# Design review: a nanobody against a Synergistota transcriptional regulator

The target is a DNA-binding transcriptional regulator from Synergistota, possibly a single domain of the protein.

Target sequence: MMDGEKRRYNILENLKQTSIPLSGSLLADAYGVSRQVIVQDIALLRAQKHDILSTNSGYILKIPSRPQRLFYVVHDDESILDELFTIVDLGGHIIDVQIQHPAYGNFAAMLNVRSRKDAEKLMESISSGRSRPLKNLTQNRHCHLVEAETEEDLNIIESELRRKGYLCD

Starting nanobody (VHH): QVQLQESGGGLVQAGGSLRLSCAVSGISLSGILMYWYRQAPGKQRELVAIIGNGGSAEYADSAKGRFTISRDNTKNTVYLQMDNLKPEDTAVYYCNALVGTARYWGQGTQVTVSS

A model of the two together, with the target as the first chain:
Amino acid sequence: MMDGEKRRYNILENLKQTSIPLSGSLLADAYGVSRQVIVQDIALLRAQKHDILSTNSGYILKIPSRPQRLFYVVHDDESILDELFTIVDLGGHIIDVQIQHPAYGNFAAMLNVRSRKDAEKLMESISSGRSRPLKNLTQNRHCHLVEAETEEDLNIIESELRRKGYLCD
Amino acid sequence: QVQLQESGGGLVQAGGSLRLSCAVSGISLSGILMYWYRQAPGKQRELVAIIGNGGSAEYADSAKGRFTISRDNTKNTVYLQMDNLKPEDTAVYYCNALVGTARYWGQGTQVTVSS
């Protein structure tokens, strides 16, 4: 059902997001193909310059370490979109949102906001009334794990969030 | 639309057991990889276990021998059986699915292991 290009994209995304090796058998099982097809897929991905290692336990993608930083922020609901835009426009990838609640414990949710489009989709979900922003559980205080290409990119993001009054460190 | 809902978390004494469930709605589990992740306070989210369509499973080193991932495709549910729990297992546990190019997460369930 799934064509080979889409399957290889999915394999690559799983390798990027998985900290343990993915075996050929697991991948074959997942996509309903033979292990030989998975071997071919890995060869094609390597030809595209993805640094995939074969180990006893399966495949691993070597990715250069990308700097990450936690930003502790506070703002009202009206500022959510501007905060997200500020980060992504400066090259930030917003991995998650985290809160620490005295009664309910620690809470985190993946966001994976990489663009204005992603930010707008998140806001659409909140605006529909089907969910409430996590920050409302902790008086609008929350943090984001943000990834960028360089430490300087993270410095620029931090400076702009501070200028806008969103940081609460 | 596609939604994942974790349950089964709670407070447990060290050495105890919990069984987490992940109910999936809006799409069939058949033909996709399912994952359990966890995130302790102040730490990066880490993978715990992966299960394929036919039941093939992979585990992070920290989970091997103590945790078992399973699935029931007829109930559209994935499970994580956690045995011999330790305080370092304290975290919010998330299930996750990659469906096509879209990745879906649940809201998570808190597991707290007291000594």
């Amino acid at each position: 059902m799934m064509d080979g290009e889409k399957r290889r994209y999915n394999i690559l995304e799983n390798l990027k997001q998985t900290s343990i090796p993915l075996s050929g058998s697991l991948l074959a099982d997942a996509y309903g193909v033979s292990r030989q097809v998975i071997v071919q897929d890995i060869a094609l991905l390597r030809a595209q310059k993805h640094d995939i290692l074969s180990t006893n336990s399966g495949y691993i993608l070597k990715i250069p370490s990308r700097p990450q930083r936690l930003f502790y922020v506070v703002h009202d609901d009206e500022s959510i979109l501007d905060e997200l835009f500020t980060i992504v426009d400066l090259g930030g990838h917003i991995i998650d949102v985290q809160i620490q609640h005295p009664a309910y414990g620690n809470f985190a949710a993946m966001l994976n906001v990489r663009s204005r489009k992603d930010a707008e989709k998140l806001m659409e979900s909140i605006s529909s009334g089907r969910s409430r922003p996590l920050k409302n559980l902790t008086q609008n205080r929350h943090c984001h794990l943000v990834e960028a290409e360089t430490e300087e990119d993270l410095n620029i993001i931090e400076s702009e969030l501070r200028r806008k009054g969103y940081l609460c460190d | 639309q596609v939604q994942l809902q974790e349950s089964g978390g709670g407070l447990v004494q060290a050495g105890g057991s919990l069984r987490l469930s992940c109910a999936v709605s809006g799409i069939s589990l058949s033909g996709i990889l399912m994952y359990w992740y966890r995130q302790a306070p102040g730490k990066q989210r880490e993978l715990v276990a992966i299960i394929g369509n036919g039941g093939s499973a992979e585990y992070a080193d920290s989970a091997k021998g103590r945790f078992t991932i399973s699935r029931d495709n007829t109930k559209n549910t994935v499970y994580l059986q956690m045995d011999n729990l330790k305080p370092e297992d304290t975290a919010v546990y998330y299930c996750n699915a990659l469906v096509g190019t879209a990745r879906y997460w649940g809201q998570g369930t808190q597991v707290t292991v007291s000594s």

The site centers on helical residues between Y9 and Y31 and the intervening loop, which includes T18, I20 and S23. Strand residues such as A108 and M110 border it. All structures and binding effects here come from computation, not measurement.

Nanobody numbering runs sequentially along the chain. Every change is to the nanobody and is compared with the running best, initially the starting design. That design has no reliable modelled pose, so its residues have no assignable contacts.

## Across the three CDRs

Trial 1, T101G, removes a side chain from CDR3. Predicted affinity is about the same. The pose remains uncertain, and the change is not kept.

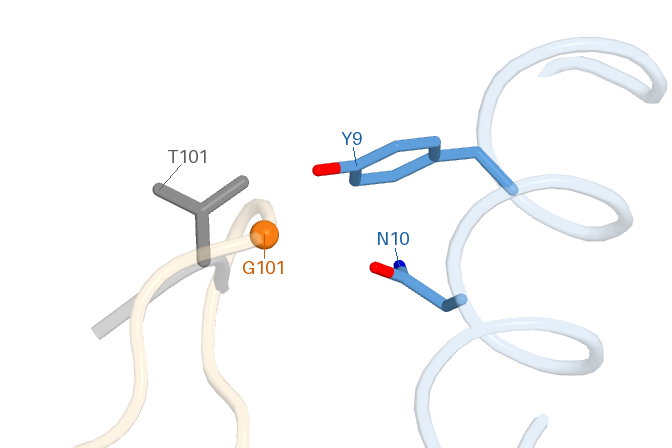
T101G near target Y9 and N10, with the old side chain gray, the new one orange and target residues blue. Only one of the repeated predictions is pictured each time, with dashes for its possible hydrogen bonds; the text goes by what most predictions agree on, which may be fewer bonds.

In trial 2, G52R replaces a CDR2 glycine with a long, positive side chain. The variant is a poorer predicted binder and is dropped. Crowding is a possible cause, but there is no trustworthy pose to check.

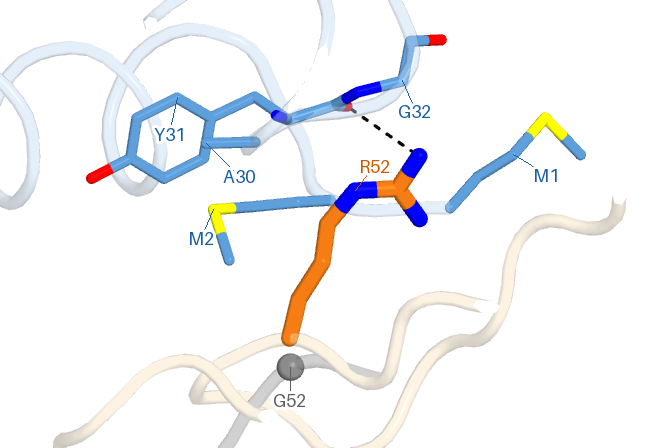
G52R with target M1, M2, A30, Y31 and G32, the old binder overlaid on the new pose.

Trial 3 makes a hydrophobic CDR1 position charged with L33R. Predicted affinity decreases, so leucine stays. The placement is still unresolved and offers no contacts to explain the loss.

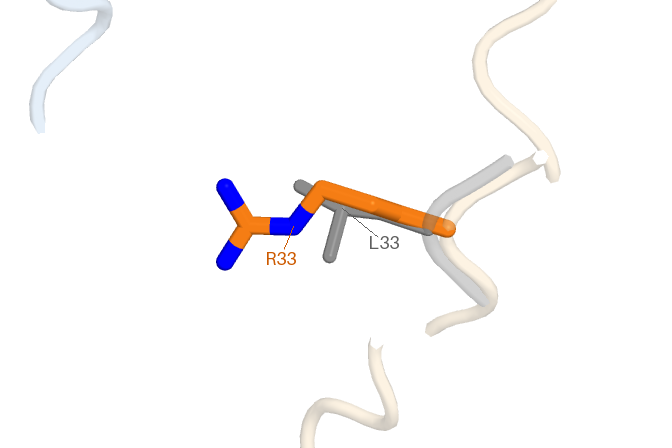
L33R, with the old binder overlaid on the new pose and no target residue close enough to draw.

## CDR3 position 100

Trial 4, G100A, adds a methyl group. It is expected neither to help nor to hurt. The alanine only grazes target N10, probably too lightly to matter, and is not retained.

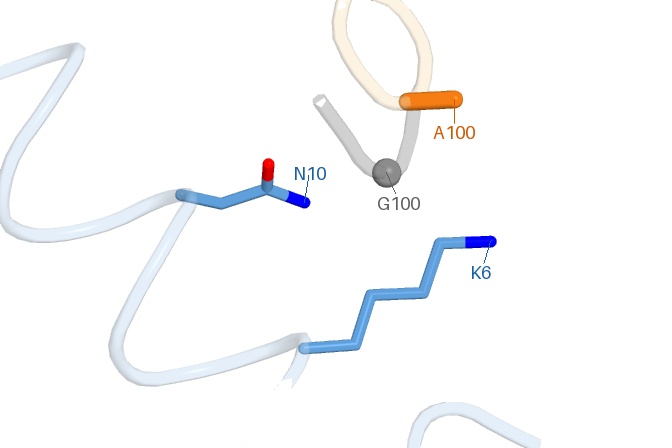
G100A beside target K6 and N10.

Trial 5 puts a small polar residue in the same place with G100S. Again predicted affinity holds level. No dependable pose emerges, and glycine remains.

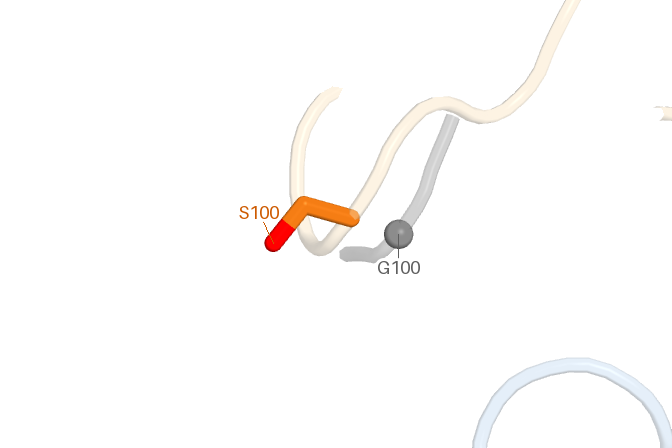
G100S, with the old binder overlaid on the new pose and no target residue within drawing range.

With G100Y, trial 6 supplies an aromatic ring. This is neither a better nor a poorer predicted binder, and its pose is unsettled. Glycine stays, since none of these side chains offers an advantage in this background.

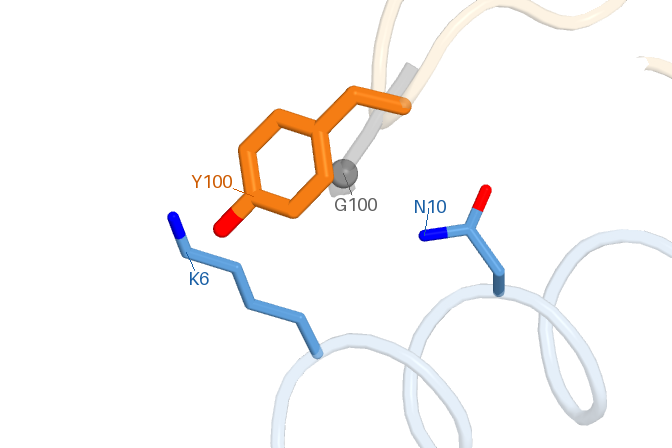
G100Y with target K6 and N10.

## Side chains of CDR2 and CDR3

Trial 7, N53G, strips an amide side chain from CDR2. Predicted affinity barely moves. The binding mode is still undefined, and asparagine is retained.

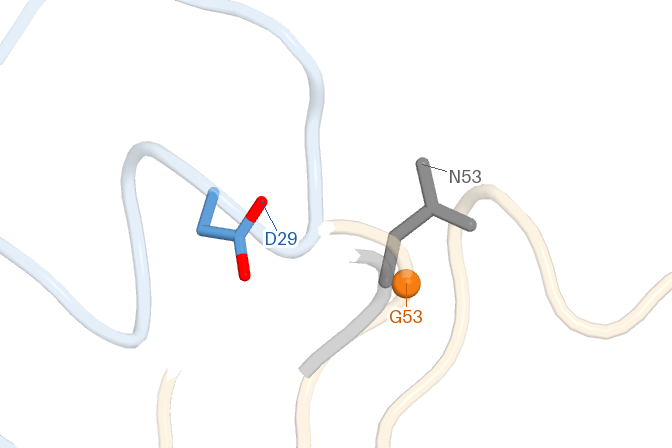
N53G near target D29.

Trial 8 lengthens a CDR2 serine to lysine, S56K. No real effect on binding is expected. The lysine rests against target S25, L26 and D29 and has a backbone hydrogen bond to D29, yet these contacts bring no evident gain. The change is set aside.

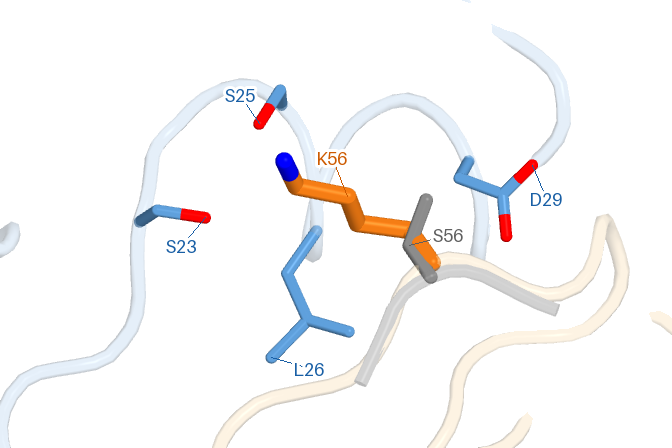
S56K among target S23, S25, L26 and D29.

In trial 9, L98R exchanges a CDR3 leucine for arginine. The change is expected to hurt and is discarded. Losing hydrophobic surface may be responsible, though the model gives no firm pose to support this.

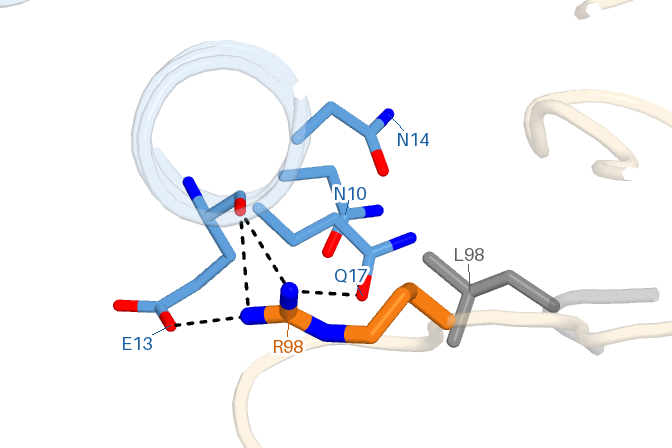
L98R with target N10, E13, N14 and Q17.

Trial 10, T101S, removes the threonine methyl while keeping a hydroxyl. Predicted affinity increases, and this becomes the running best. The nanobody now has a defined pose, in which S101 hydrogen-bonds to target Y9 and packs against Y9 and E13. Since glycine did not help, the likely requirement is a hydroxyl without the bulk of a branch.

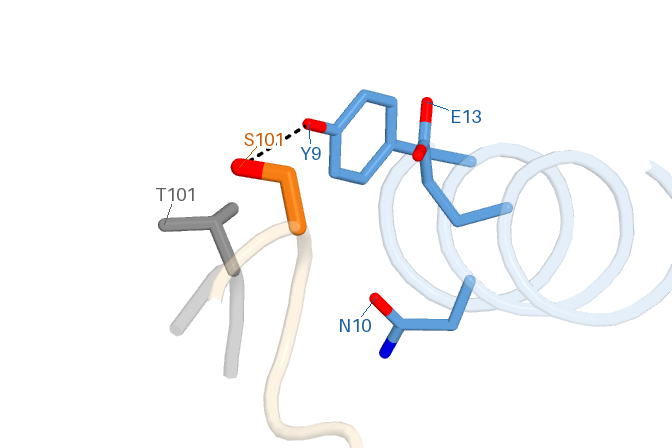
T101S beside target Y9, N10 and E13.

## The surface around target L26

Trial 11, L33V, shortens a leucine that packs against target N14, L26 and A30. Predicted affinity decreases sharply, and the change is rejected. The pose becomes uncertain again. Together with L33R, this suggests the position needs both leucine's reach and its nonpolar character.

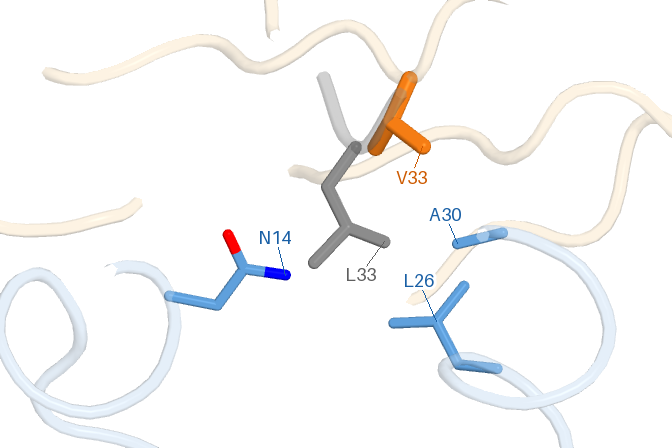
L33V with target N14, L26 and A30.

Trial 12, G52E, replaces a glycine that just brushes target L26 and D29. The result is a much poorer predicted binder with no reliable pose, so glycine stays. Repulsion from D29 could contribute, but arginine also hurt here. Lack of room, or a need for glycine's backbone flexibility, better fits both results.

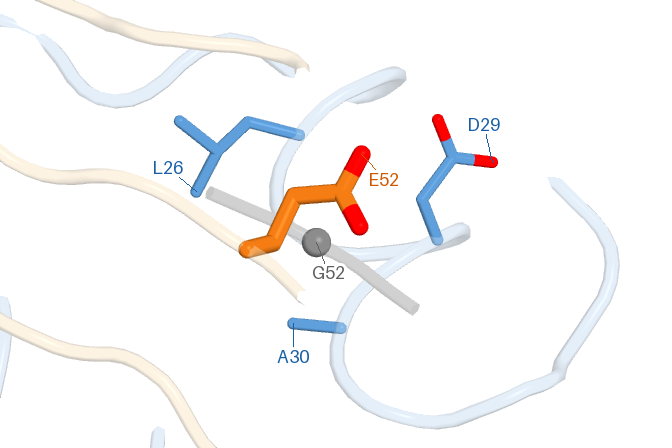
G52E near target L26, D29 and A30.

In trial 13, E58Y replaces a CDR2 glutamate that hydrogen-bonds to target S23 and packs against L26. The change is expected to help and joins T101S in the running best. Y58 gives up those contacts and lies against target I20. Nanobody L47 and I50 lose their packing on I20, and Y35 its packing on T18. An aromatic ring may cover the hydrophobic I20 well enough to outweigh these losses.

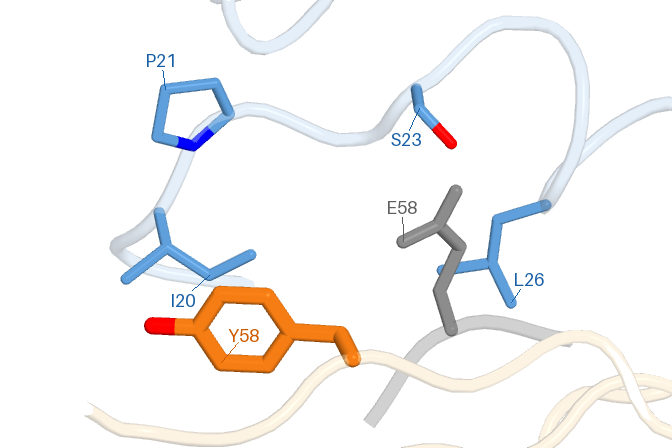
E58Y with target I20, P21, S23 and L26.

## CDR1 and the region around target Q17

Trial 14, S28T, adds a methyl to a CDR1 serine that has no consistent target contact. Predicted affinity is essentially unchanged. Threonine does not engage the target either, which probably explains the result, and it is not kept.

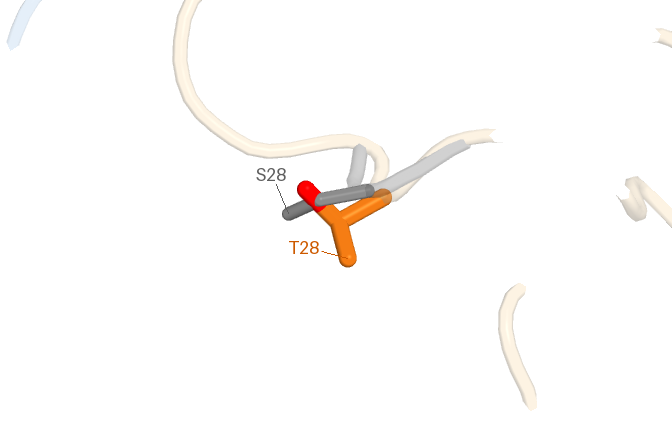
S28T, with no target residue near enough to draw.

Trial 15, R103S, shortens a CDR3 arginine that hydrogen-bonds to target T18 and the backbone of Q17. This is a far better predicted binder and becomes the running best. S103 makes only glancing contact with Q17, but the pose shifts. Nanobody Y37 gains a hydrogen bond to Q17, while Y35 trades its hydrogen bond to T18 for packing on Q17 and T18. Nanobody L98 loses its packing on N14. The arginine, despite its bonds, may have been keeping these tyrosines from settling around Q17.

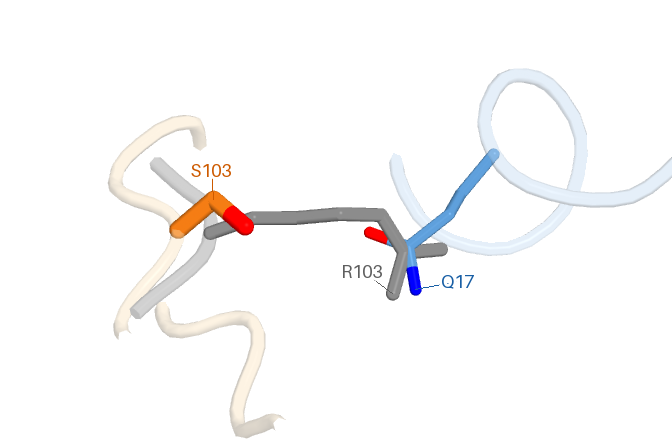
R103S near target Q17, with the old binder overlaid on the new pose.

Trial 16, S30N, changes another CDR1 serine with no stable hold on the target. Predicted affinity stays about where it is. The asparagine also finds no lasting partner, so serine remains.

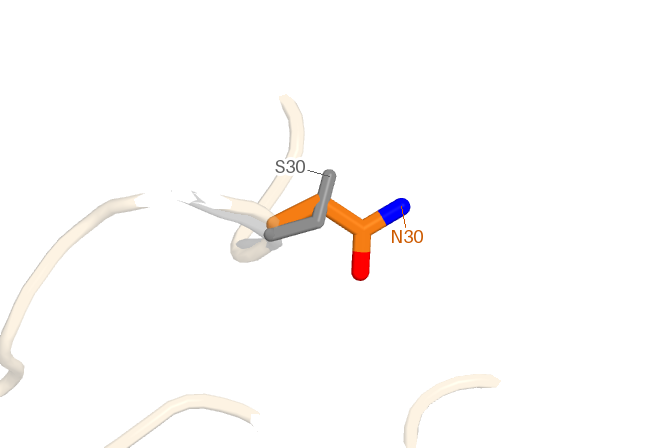
S30N, with the old binder overlaid on the new pose and no target residue close enough to show.

## CDR2 at target D29

Trial 17, G55K, adds a side chain to a glycine whose backbone hydrogen-bonds to target D29. Predicted affinity increases, and the change is kept. K55 preserves that bond and also packs against D29. Nanobody N53 leaves A30 to pack on D29 and form a backbone hydrogen bond with it. S56 exchanges a hydrogen bond to D29 for one to the backbone of L26.

The loop seems to fit more closely around D29. Lysine's charge may also suit this acidic residue, although no salt bridge is modelled and lysine at position 56 brought no gain in the starting design.

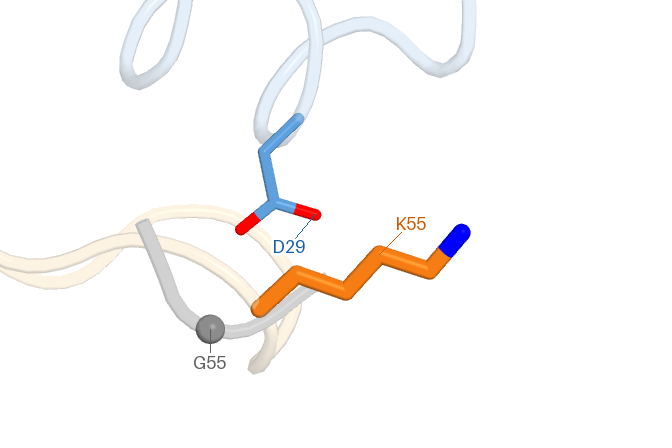
G55K beside target D29.

## The resulting complex

The best design is T101S/E58Y/R103S/G55K. It is a far better predicted binder than the start, and its interface is modelled with confidence.

Final sequence: QVQLQESGGGLVQAGGSLRLSCAVSGISLSGILMYWYRQAPGKQRELVAIIGNGKSAYYADSAKGRFTISRDNTKNTVYLQMDNLKPEDTAVYYCNALVGSASYWGQGTQVTVSS

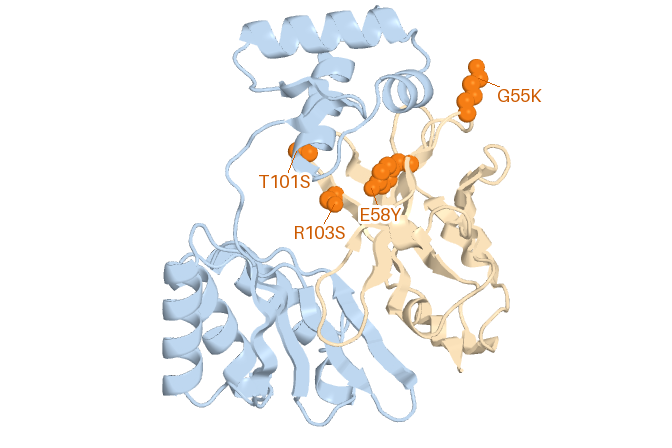
The whole final complex, with the target pale blue, the nanobody pale orange and side chains that differ from the start as orange spheres.

## What this target wants from a binder

The predictions favor a hydrophobic center with polar anchors around it. Nanobody L33 covers target N14, L26 and A30, supported by I50 on L26, while L98 lies against E13, N14 and Q17. Leucine is preferred at 33 and 98 over the replacements tried. Target I20 appears to suit an aromatic residue at 58, alongside L47.

Target D29 takes backbone hydrogen bonds from nanobody residues 53 to 56, with lysine favored over glycine at 55. Target Y9 pairs with a small, unbranched hydroxyl side chain at 101. Target Q17 hydrogen-bonds to Y37 and N96 and packs against Y35, which also bonds to N14. A short residue at 103 seems to allow this arrangement.

Other modelled contacts are untested by substitution. The backbone of nanobody G31 bonds to that of target A30, R45 and W105 pack on target M110, and Y94 bonds to the backbone of target A108.

The predictions argue against large, charged replacements for G52, valine or arginine at 33, and arginine at 98 or 103. The changes tried at 28 and 30 make little difference, as do those at 53, 56 and 100, though the latter were tried only before the pose was established.